Researcher: The target is a DUF2188 domain-containing protein from Janthinobacterium, possibly a single domain of it.

Target sequence: MEEVILQIWKTASGQWAGRILRGDVEGGRVAGCTSKDDVEHQALEAGIEFDRIEMLGSMPPVQG

Starting antibody Fv, numbered sequentially along each chain: VH: QVQLKESGPDLVQPSQTLSLTCTVSGFPLTRKNVHWVRQPPGKGLEWVGTLYRDGDTNYNSALKSRLSISRDTSKNQVFLKLSSLETEDTAMYYCTRAVGTSTTWSILAYWGQGTSVTVSS VL: DIQMTQTTSSLSASLGDRVTFSCRASQDISKHLNWYQQKPDGTVKLLIFYASFLYSGVPSRFSGSGSGTDYSLTIANLEQEDFATYFCQQAYSNTVTFGSGTKLEIK

Predicted structure:
């Protein structure tokens, strides 16, 4: 079973965002959050589970 | 689907050791924390201890001297051993799995049905 | 250890009512407060985490609020399935502490 990662970054506007990675495959994004903790809370509220959190320096490219 | 199920004896005698098993499915034990929580008859919920995903433990200080929590990751089982039983250890015993990782370790989103244990001579 | 106090042991209410449950922590827990429902058959479910976030699948008539030491759970428009016992729990420290619970009974 592949590890599920919540990746979190701060946006250029100063807000916080995140995405779910299942192995190397992106599973969706959360945006417009007020803090890094808010990204985790909104993901959990939406029923999205993950194994760990990884901080990114900037928004990752959308997988094409 | 995430499931947890407790099993073990329903009647034990004082001074014996309680051995309970939590069998889990839908997640590997190496990725999520599992807790034991008990509830004496007519009373509230009491945390017994935590098995962290890395295999480390944290115990309720009142029970620590008599308590051991362990796992077998290949069998998807978490174990509770509580030695030197007293009648006050009579309770419903639950295993439960946490969600989240960064803000709290104990958002207890998934619960087993519980198993009833009576400590009586 | 952080003590969690639910002073009211039981509440009586009717279908369609709004009820509020209270929970107090012995120290500031910075909204690290969860709410659980326990049905009469012993089934336990998470309702609210981090004081005010509704867990996935929980009906929107449930809401939570509070900060510091004082927290509340509110159920609007009570339904038959809501008659149960409600526990608060702190997640601020590496220990886990529950309140004693408040039972909601049909009037």
């Amino acid at each position: 079973m592949e590890e599920v990662i919540l990746q979190i970054w701060k946006t250029a506007s100063g807000q916080w965002a995140g995405r779910i990675l299942r192995g190397d495959v992106e599973g969706g994004r959360v945006a417009g959050c007020t803090s890094k903790d808010d990204v985790e809370h909104q993901a959990l509220e939406a029923g999205i589970e993950f194994d760990r959190i990884e901080m990114l320096g900037s928004m990752p490219p959308v997988q094409g | 689907q995430v499931q947890l199920k407790e099993s073990g004896p329903d009647l034990v005698q004082p001074s014996q050791t309680l051995s309970l098993t939590c069998t889990v499915s839908g997640f590997p034990l190496t990725r999520k924390n599992v807790h034991w929580v008990r509830q004496p008859p007519g009373k509230g919920l009491e945390w017994v201890g935590t098995l962290y995903r890395d295999g480390d433990t944290n115990y309720n200080s009142a029970l620590k001297s008599r308590l051991s929590i362990s796992r077998d990751t290949s069998k998807n089982q978490v174990f509770l051993k509580l030695s030197s039983l007293e009648t006050e250890d009579t309770a419903m015993y639950y295993c439960t799995r946490a969600v989240g990782t960064s803000t709290t370790w104990s958002i207890l989103a998934y619960w087993g049905q519980g198993t009833s244990v009576t400590v009586s001579s | 250890d952080i003590q969690m106090t639910q002073t009211t042991s039981s509440l009586s209410a009717s279908l369609g009512d709004r009820v509020t449950f209270s929970c107090r922590a012995s120290q500031d827990i910075s909204k690290h407060l969860n709410w659980y429902q326990q049905k009469p058959d012993g089934t336990v479910k998470l309702l609210i985490f981090y004081a005010s976030f509704l867990y996935s699948g929980v009906p929107s008539r449930f809401s939570g609020s509070g900060s510091g030491t004082d927290y509340s759970l509110t159920i609007a428009n009570l339904e038959q399935e809501d008659f149960a016992t409600y526990f608060c729990q702190q997640a601020y420290s590496n220990t886990v502490t529950f309140g004693s619970g408040t039972k909601l009974e049909i009037k």

Modeller: All the structures and binding effects we discuss are computed predictions, not measurements.

Researcher: The first variant combines heavy-chain K32V with light-chain F53Q. What do the original residues touch?

Modeller: K32, in CDR-H1, forms a salt bridge with target D51 and a hydrogen bond to the backbone of target F50. F53, in CDR-L2, rests against target H41 and E45. The pair gives a predicted loss, with no reliable binding pose. Removing a charge pair and an aromatic surface could each hurt, and their effects cannot be separated here.

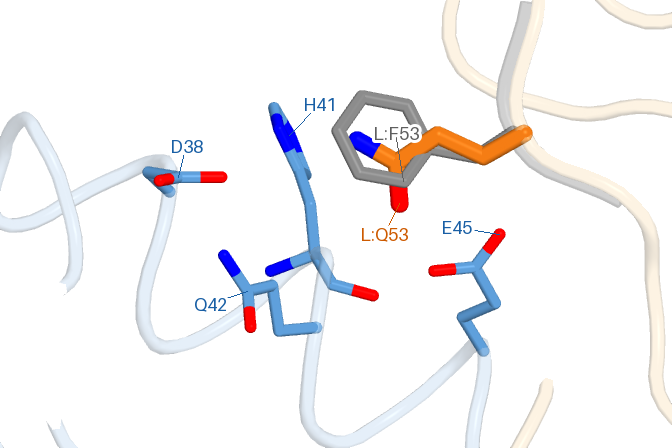
Light-chain F53Q laid onto the earlier design's pose near target D38, H41, Q42 and E45, with the old side chain gray, the new one orange and target residues blue. Each close-up shows one of several predicted models, with close polar atoms joined by dashes; only those that persist from model to model count as bonds in the text.

Researcher: What about arginine at both positions, heavy-chain K32R with light-chain F53R?

Modeller: These replace the same lysine at target F50 and D51 and the same ring against H41 and E45. The variant comes out ahead in the prediction and becomes the running best. R32 forms salt bridges with both target E49 and D51. Light-chain R53 still lies against target H41 and E45 and adds salt bridges to D38 and E45, while light-chain S56 gains a backbone hydrogen bond with E45. Long, positive side chains appear to suit these acidic patches, though neither substitution can take the credit alone.

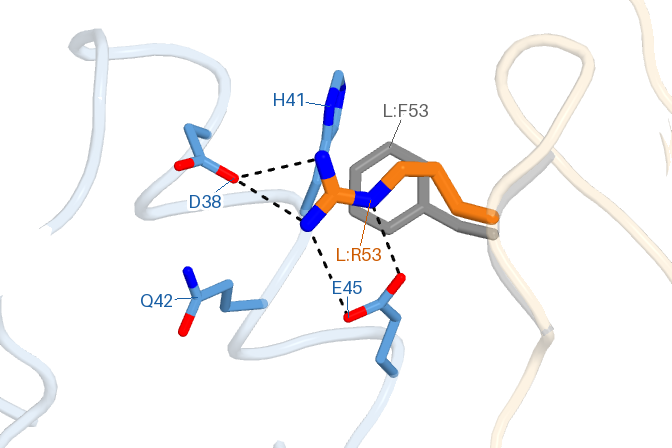
Light-chain F53R with target D38, H41, Q42 and E45.

Researcher: And heavy-chain R32L?

Modeller: That arginine bridges target E49 and D51. With leucine, the design is predicted to bind far worse, and no dependable pose emerges. Leucine offers the carboxylates neither charge nor hydrogen bonds, which probably explains the drop. R32 stays.

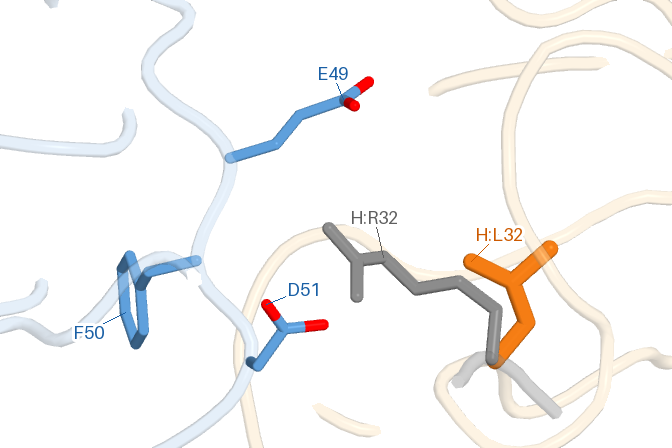
Heavy-chain R32L with target E49, F50 and D51.

Researcher: What happens with light-chain L54F?

Modeller: L54, in CDR-L2, only grazes target E45. Predicted binding is reduced, so leucine is kept. Phenylalanine makes no more contact than leucine did, and the backbone hydrogen bond between light-chain S56 and target E45 disappears. The larger ring may shift the loop slightly.

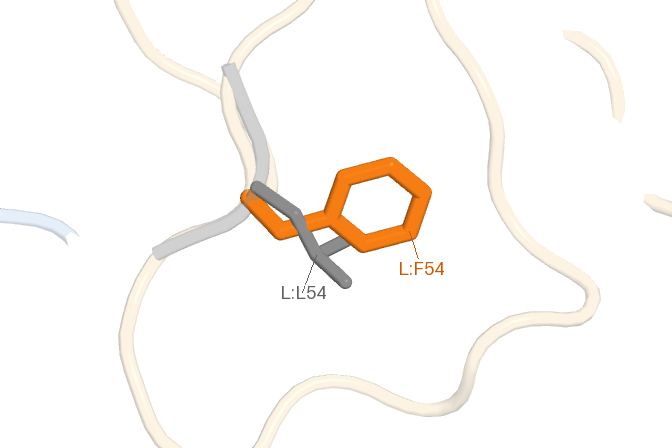
Light-chain L54F, with no target residue near enough to be drawn.

Researcher: How does light-chain R53H compare?

Modeller: R53 pairs with target D38 and E45 and leans on H41 and E45. Histidine comes out behind in the prediction and is dropped. It preserves the packing and hydrogen-bonds to target E45, but both salt bridges go. Being shorter and mostly neutral, it seems an incomplete stand-in for arginine.

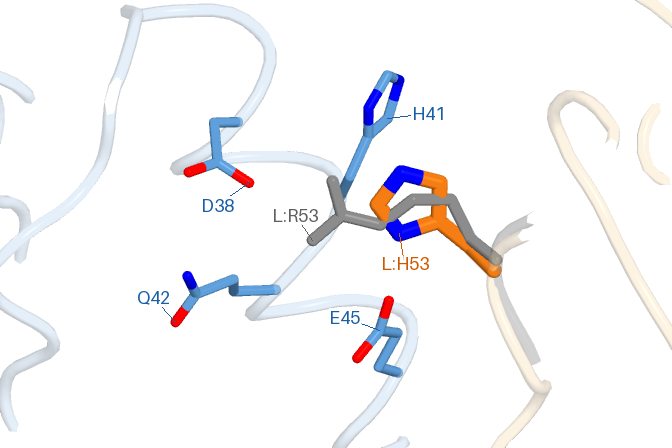
Light-chain R53H with target D38, H41, Q42 and E45.

Researcher: The heavy chain also has an arginine at 53. What does heavy-chain R53N do?

Modeller: This CDR-H2 residue donates a hydrogen bond to the backbone of target D51. The result is a predicted loss, leaving the running best as it is. Asparagine makes no lasting contact with the target. It can donate hydrogen bonds too, but it is probably too short to reach.

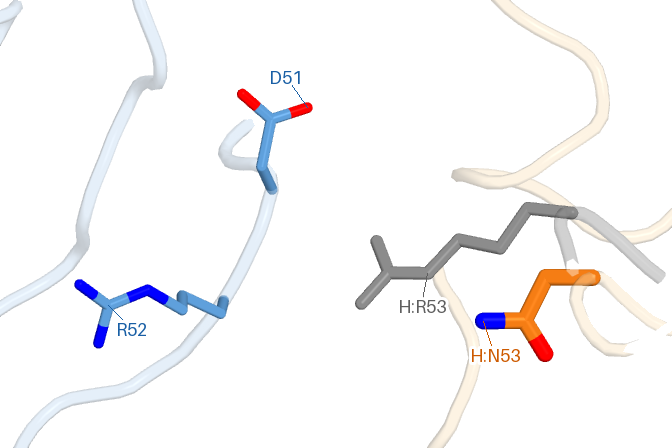
Heavy-chain R53N with target D51 and R52.

Researcher: What about heavy-chain Y110W?

Modeller: Y110, at the end of CDR-H3, sits against target E49 and hydrogen-bonds to it. Tryptophan brings a large predicted loss, and the complex has no trustworthy pose. It is bulkier and lacks the hydroxyl, so it may be unable to meet the carboxylate in the same geometry. Tyrosine remains.

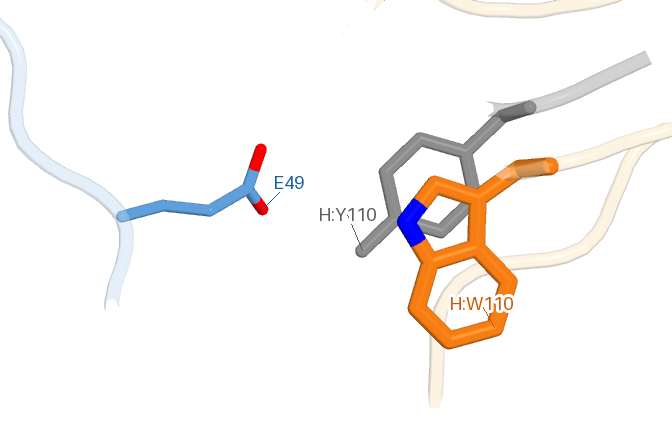
Heavy-chain Y110W with target E49.

Researcher: And heavy-chain R31T, back in CDR-H1?

Modeller: R31 hydrogen-bonds to the backbone of target M1 and E2, lies against E3 and D51, and forms a salt bridge with D51. Predicted binding is sharply reduced, with no convincing pose, so arginine is retained. A short, neutral threonine presumably cannot span the target's N-terminus and its D51 loop as arginine does.

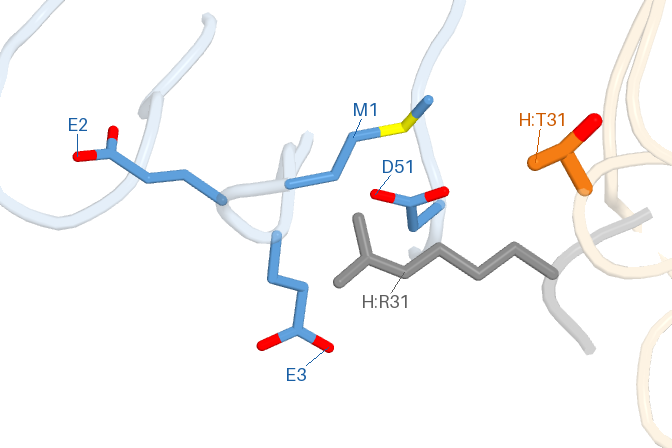
Heavy-chain R31T with target M1, E2, E3 and D51.

Researcher: How does light-chain R53N fare?

Modeller: It replaces the arginine that bridges target D38 and E45 and covers H41. This variant falls far behind in the prediction and is set aside without a reliable pose. Histidine kept the packing and cost less, so asparagine probably gives up both the charge and much of the contact surface.

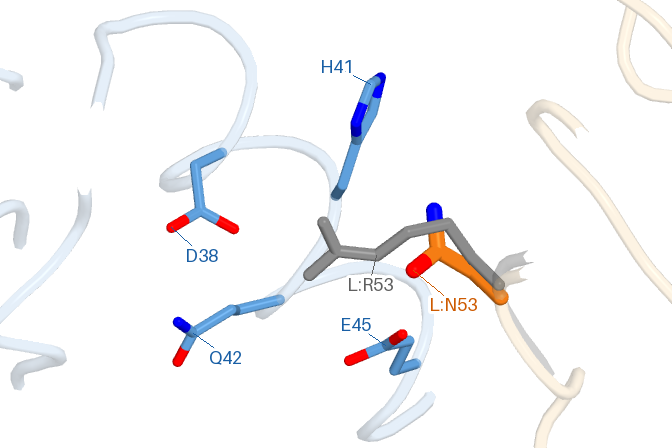
Light-chain R53N laid onto the earlier design's pose near target D38, H41, Q42 and E45.

Researcher: What does heavy-chain G100V do?

Modeller: G100, in CDR-H3, makes only glancing contact with target F50. Valine gives a predicted gain and joins the running best. It settles against target F50 and D51, although heavy-chain T101 loses its packing on F50 and light-chain S56 its backbone bond to E45. A compact hydrophobic side chain seems to fill space beside the aromatic ring, and replacing glycine may also stiffen the loop.

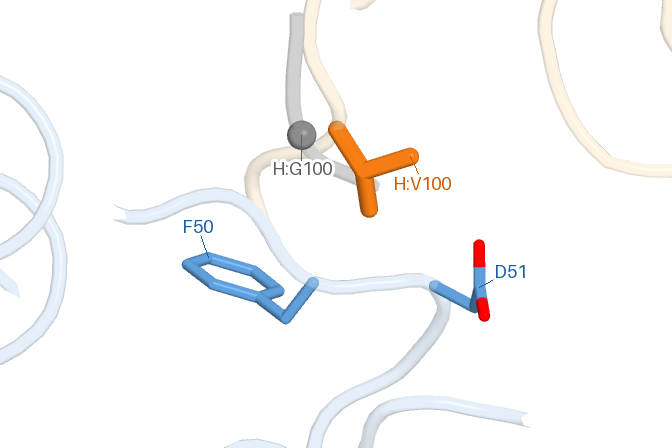
Heavy-chain G100V with target F50 and D51.

Researcher: What about heavy-chain V100T together with light-chain Y55Q?

Modeller: V100 rests on target F50 and D51, while Y55, in CDR-L2, brushes L44, E45 and E49. The variant is predicted to bind much worse, yields no dependable pose and is not kept. Threonine has valine's shape but puts a hydroxyl near a hydrophobic ring, and glutamine removes an aromatic side chain from the light-chain loop. Either or both could be responsible.

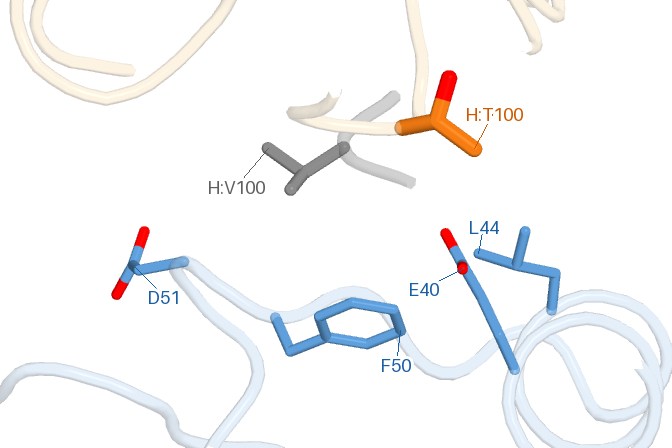
Heavy-chain V100T with target E40, L44, F50 and D51.

Researcher: And light-chain L54P/Y55L?

Modeller: Both original residues touch the target lightly, L54 at E45 and Y55 at L44, E45 and E49. Predicted binding is essentially unchanged, so the running best stands. Proline packs against target E45, leucine grazes L44 and E45, and light-chain S56 loses a hydrogen bond it has been making to the backbone of target G47. Small gains and losses may cancel. At least alongside proline, position 55 does not seem to need an aromatic ring.

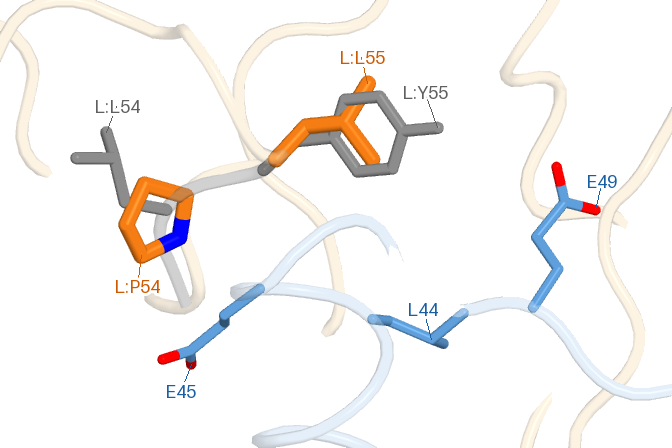
Light-chain L54P/Y55L with target L44, E45 and E49.

Researcher: What happens with heavy-chain N33D?

Modeller: N33, in CDR-H1, has no persistent contact with the target. Predicted binding is improved, and this variant becomes the running best. Aspartate makes no persistent contact either, so the contacts do not explain the gain. It might help position the neighbouring arginines, but that is conjecture.

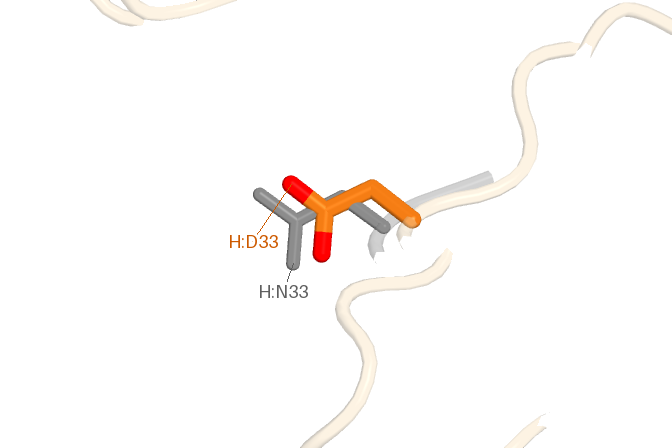
Heavy-chain N33D, with no target residue near enough to be drawn.

Researcher: How about heavy-chain N58H/V100Y?

Modeller: N58, in CDR-H2, has no stable target contact, and V100 sits against target F50 and D51. The pair produces a large predicted loss and is dropped. H58 still makes no stable contact. Y100 extends its packing to target R52 and I53, but heavy-chain S102 loses a hydrogen bond to target K36. The big ring may displace CDR-H3, though the histidine could contribute too. Touching more of the target does not ensure a better prediction.

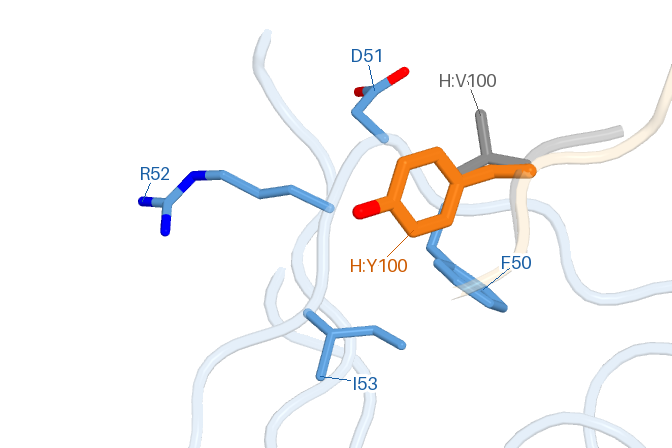
Heavy-chain V100Y with target F50, D51, R52 and I53.

Researcher: And heavy-chain R31F/R32Q?

Modeller: Both arginines form salt bridges with target D51. R31 also bonds to the backbone of target M1 and E2, while R32 reaches E49 and the backbone of F50. The variant comes out far behind in the prediction, with no credible pose, so both arginines stay. The likely cause is the removal of positive charge facing this acidic loop, consistent with the single substitutions at each position.

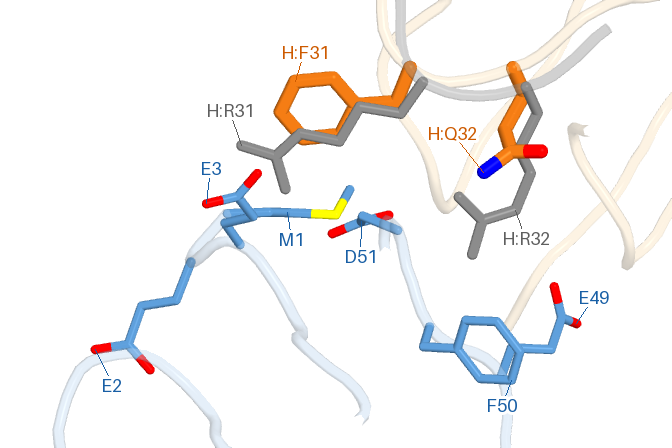
Heavy-chain R31F/R32Q laid onto the earlier design's pose near target M1, E2, E3, E49, F50 and D51.

Researcher: What does heavy-chain S102R do?

Modeller: S102, in CDR-H3, hydrogen-bonds to target K36 and E40, and its backbone also bonds to E40. Arginine is predicted to bind worse, so serine is kept. R102 retains the backbone bond, gains salt bridges to target D37 and E40, and packs against K36 and I53. However, it puts its positive charge close to that of K36, and heavy-chain P28 loses contact with target M1. Repulsion and extra bulk may outweigh the new charge pairs.

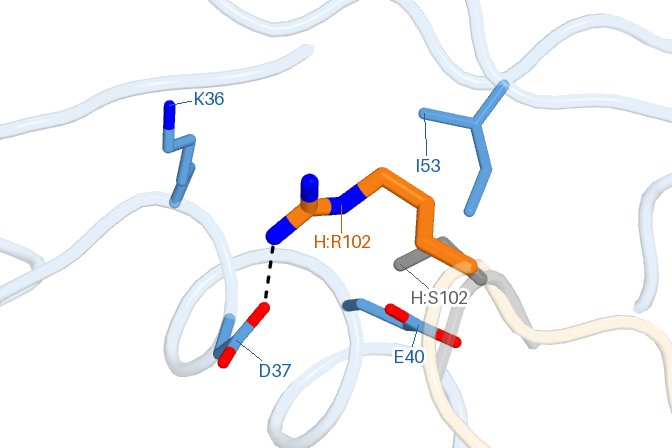
Heavy-chain S102R with target K36, D37, E40 and I53.

Researcher: What about light-chain R53I/L54E?

Modeller: R53 holds the salt bridges to target D38 and E45 and lies against H41, whereas L54 just skims E45. Predicted binding is reduced, and neither substitution carries forward. Isoleucine still packs on target H41 and E45 but forms no salt bridges, and E54 has only slight contact with E45. Heavy-chain R53 also loses its bond to the target D51 backbone. The missing positive charge is a plausible cause, though adding a glutamate near an acidic helix may hurt as well.

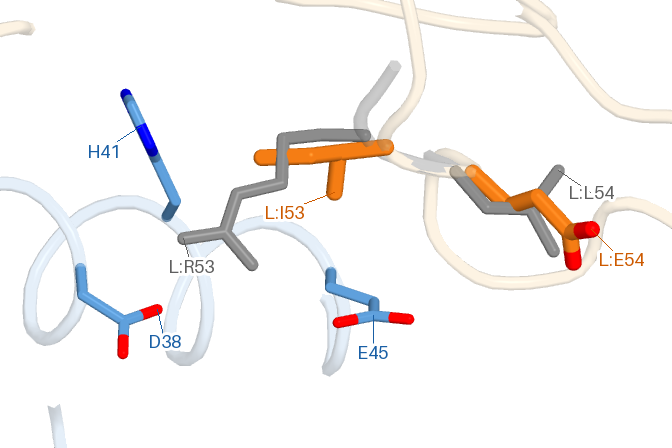
Light-chain R53I/L54E with target D38, H41 and E45.

Researcher: And heavy-chain V100Q/S102R?

Modeller: V100 supplies packing on target F50 and D51, and S102 the hydrogen bonds to K36 and E40. Together the substitutions give a large predicted loss and are not kept. Q100 only brushes target L44 and F50, while R102 again bridges D37 and E40. Heavy-chain R31 stops packing on target D51, and heavy-chain R32 and R53 lose their bonds to the backbone of F50 and D51, respectively. Since S102R alone costs less, glutamine probably adds to the damage by loosening the fit around F50.

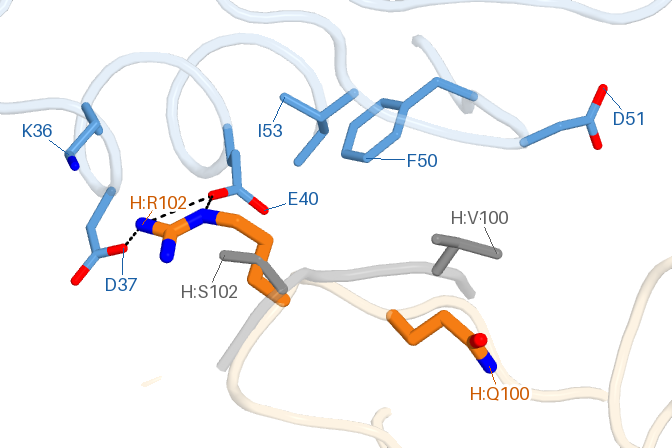
Heavy-chain V100Q/S102R with target K36, D37, E40, F50, D51 and I53.

Researcher: Which design is best overall?

Modeller: The one carrying heavy-chain K32R/N33D/G100V and light-chain F53R. It is predicted to bind far better than the starting design, and its modelled interface is confident.

Final sequence: VH: QVQLKESGPDLVQPSQTLSLTCTVSGFPLTRRDVHWVRQPPGKGLEWVGTLYRDGDTNYNSALKSRLSISRDTSKNQVFLKLSSLETEDTAMYYCTRAVVTSTTWSILAYWGQGTSVTVSS VL: DIQMTQTTSSLSASLGDRVTFSCRASQDISKHLNWYQQKPDGTVKLLIFYASRLYSGVPSRFSGSGSGTDYSLTIANLEQEDFATYFCQQAYSNTVTFGSGTKLEIK

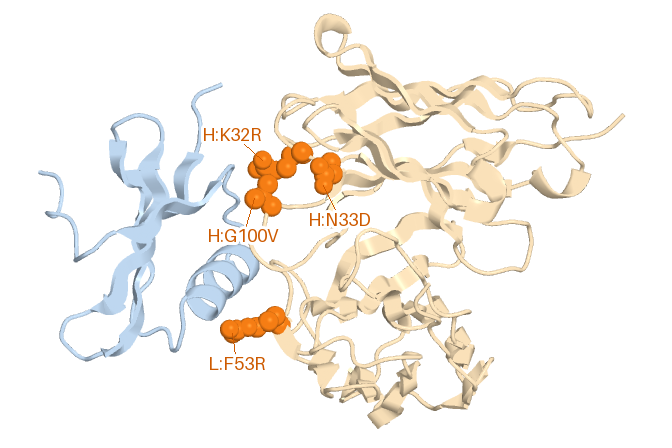
The whole final complex, with the target pale blue, the binder pale orange and side chains that differ from the start as orange spheres.

Researcher: So what does this target want from a binder?

Modeller: The predictions favor long, positive side chains at two acidic patches. At the target's E49–D51 loop, heavy-chain R31, R32 and R97 form salt bridges, supported by hydrogen bonds from heavy-chain R53 and Y110. On the target helix, light-chain R53 pairs with D38 and E45.

They also favor close nonpolar packing: heavy-chain V99 on target L44, a compact valine at heavy-chain 100 against target F50, and light-chain F49 and Y50 on target H41. At heavy-chain 102, a small serine that bonds to both target K36 and E40 is preferred. Aspartate is favored at heavy-chain 33, for reasons the contacts do not reveal.

The predictions argue against replacing the arginines at heavy-chain 31, 32 and 53 or light-chain 53 with neutral residues, against larger aromatics at heavy-chain 110 or light-chain 54, and against placing arginine beside target K36. Polar or bulky residues at heavy-chain 100 also look unfavorable, though they appear only alongside other substitutions.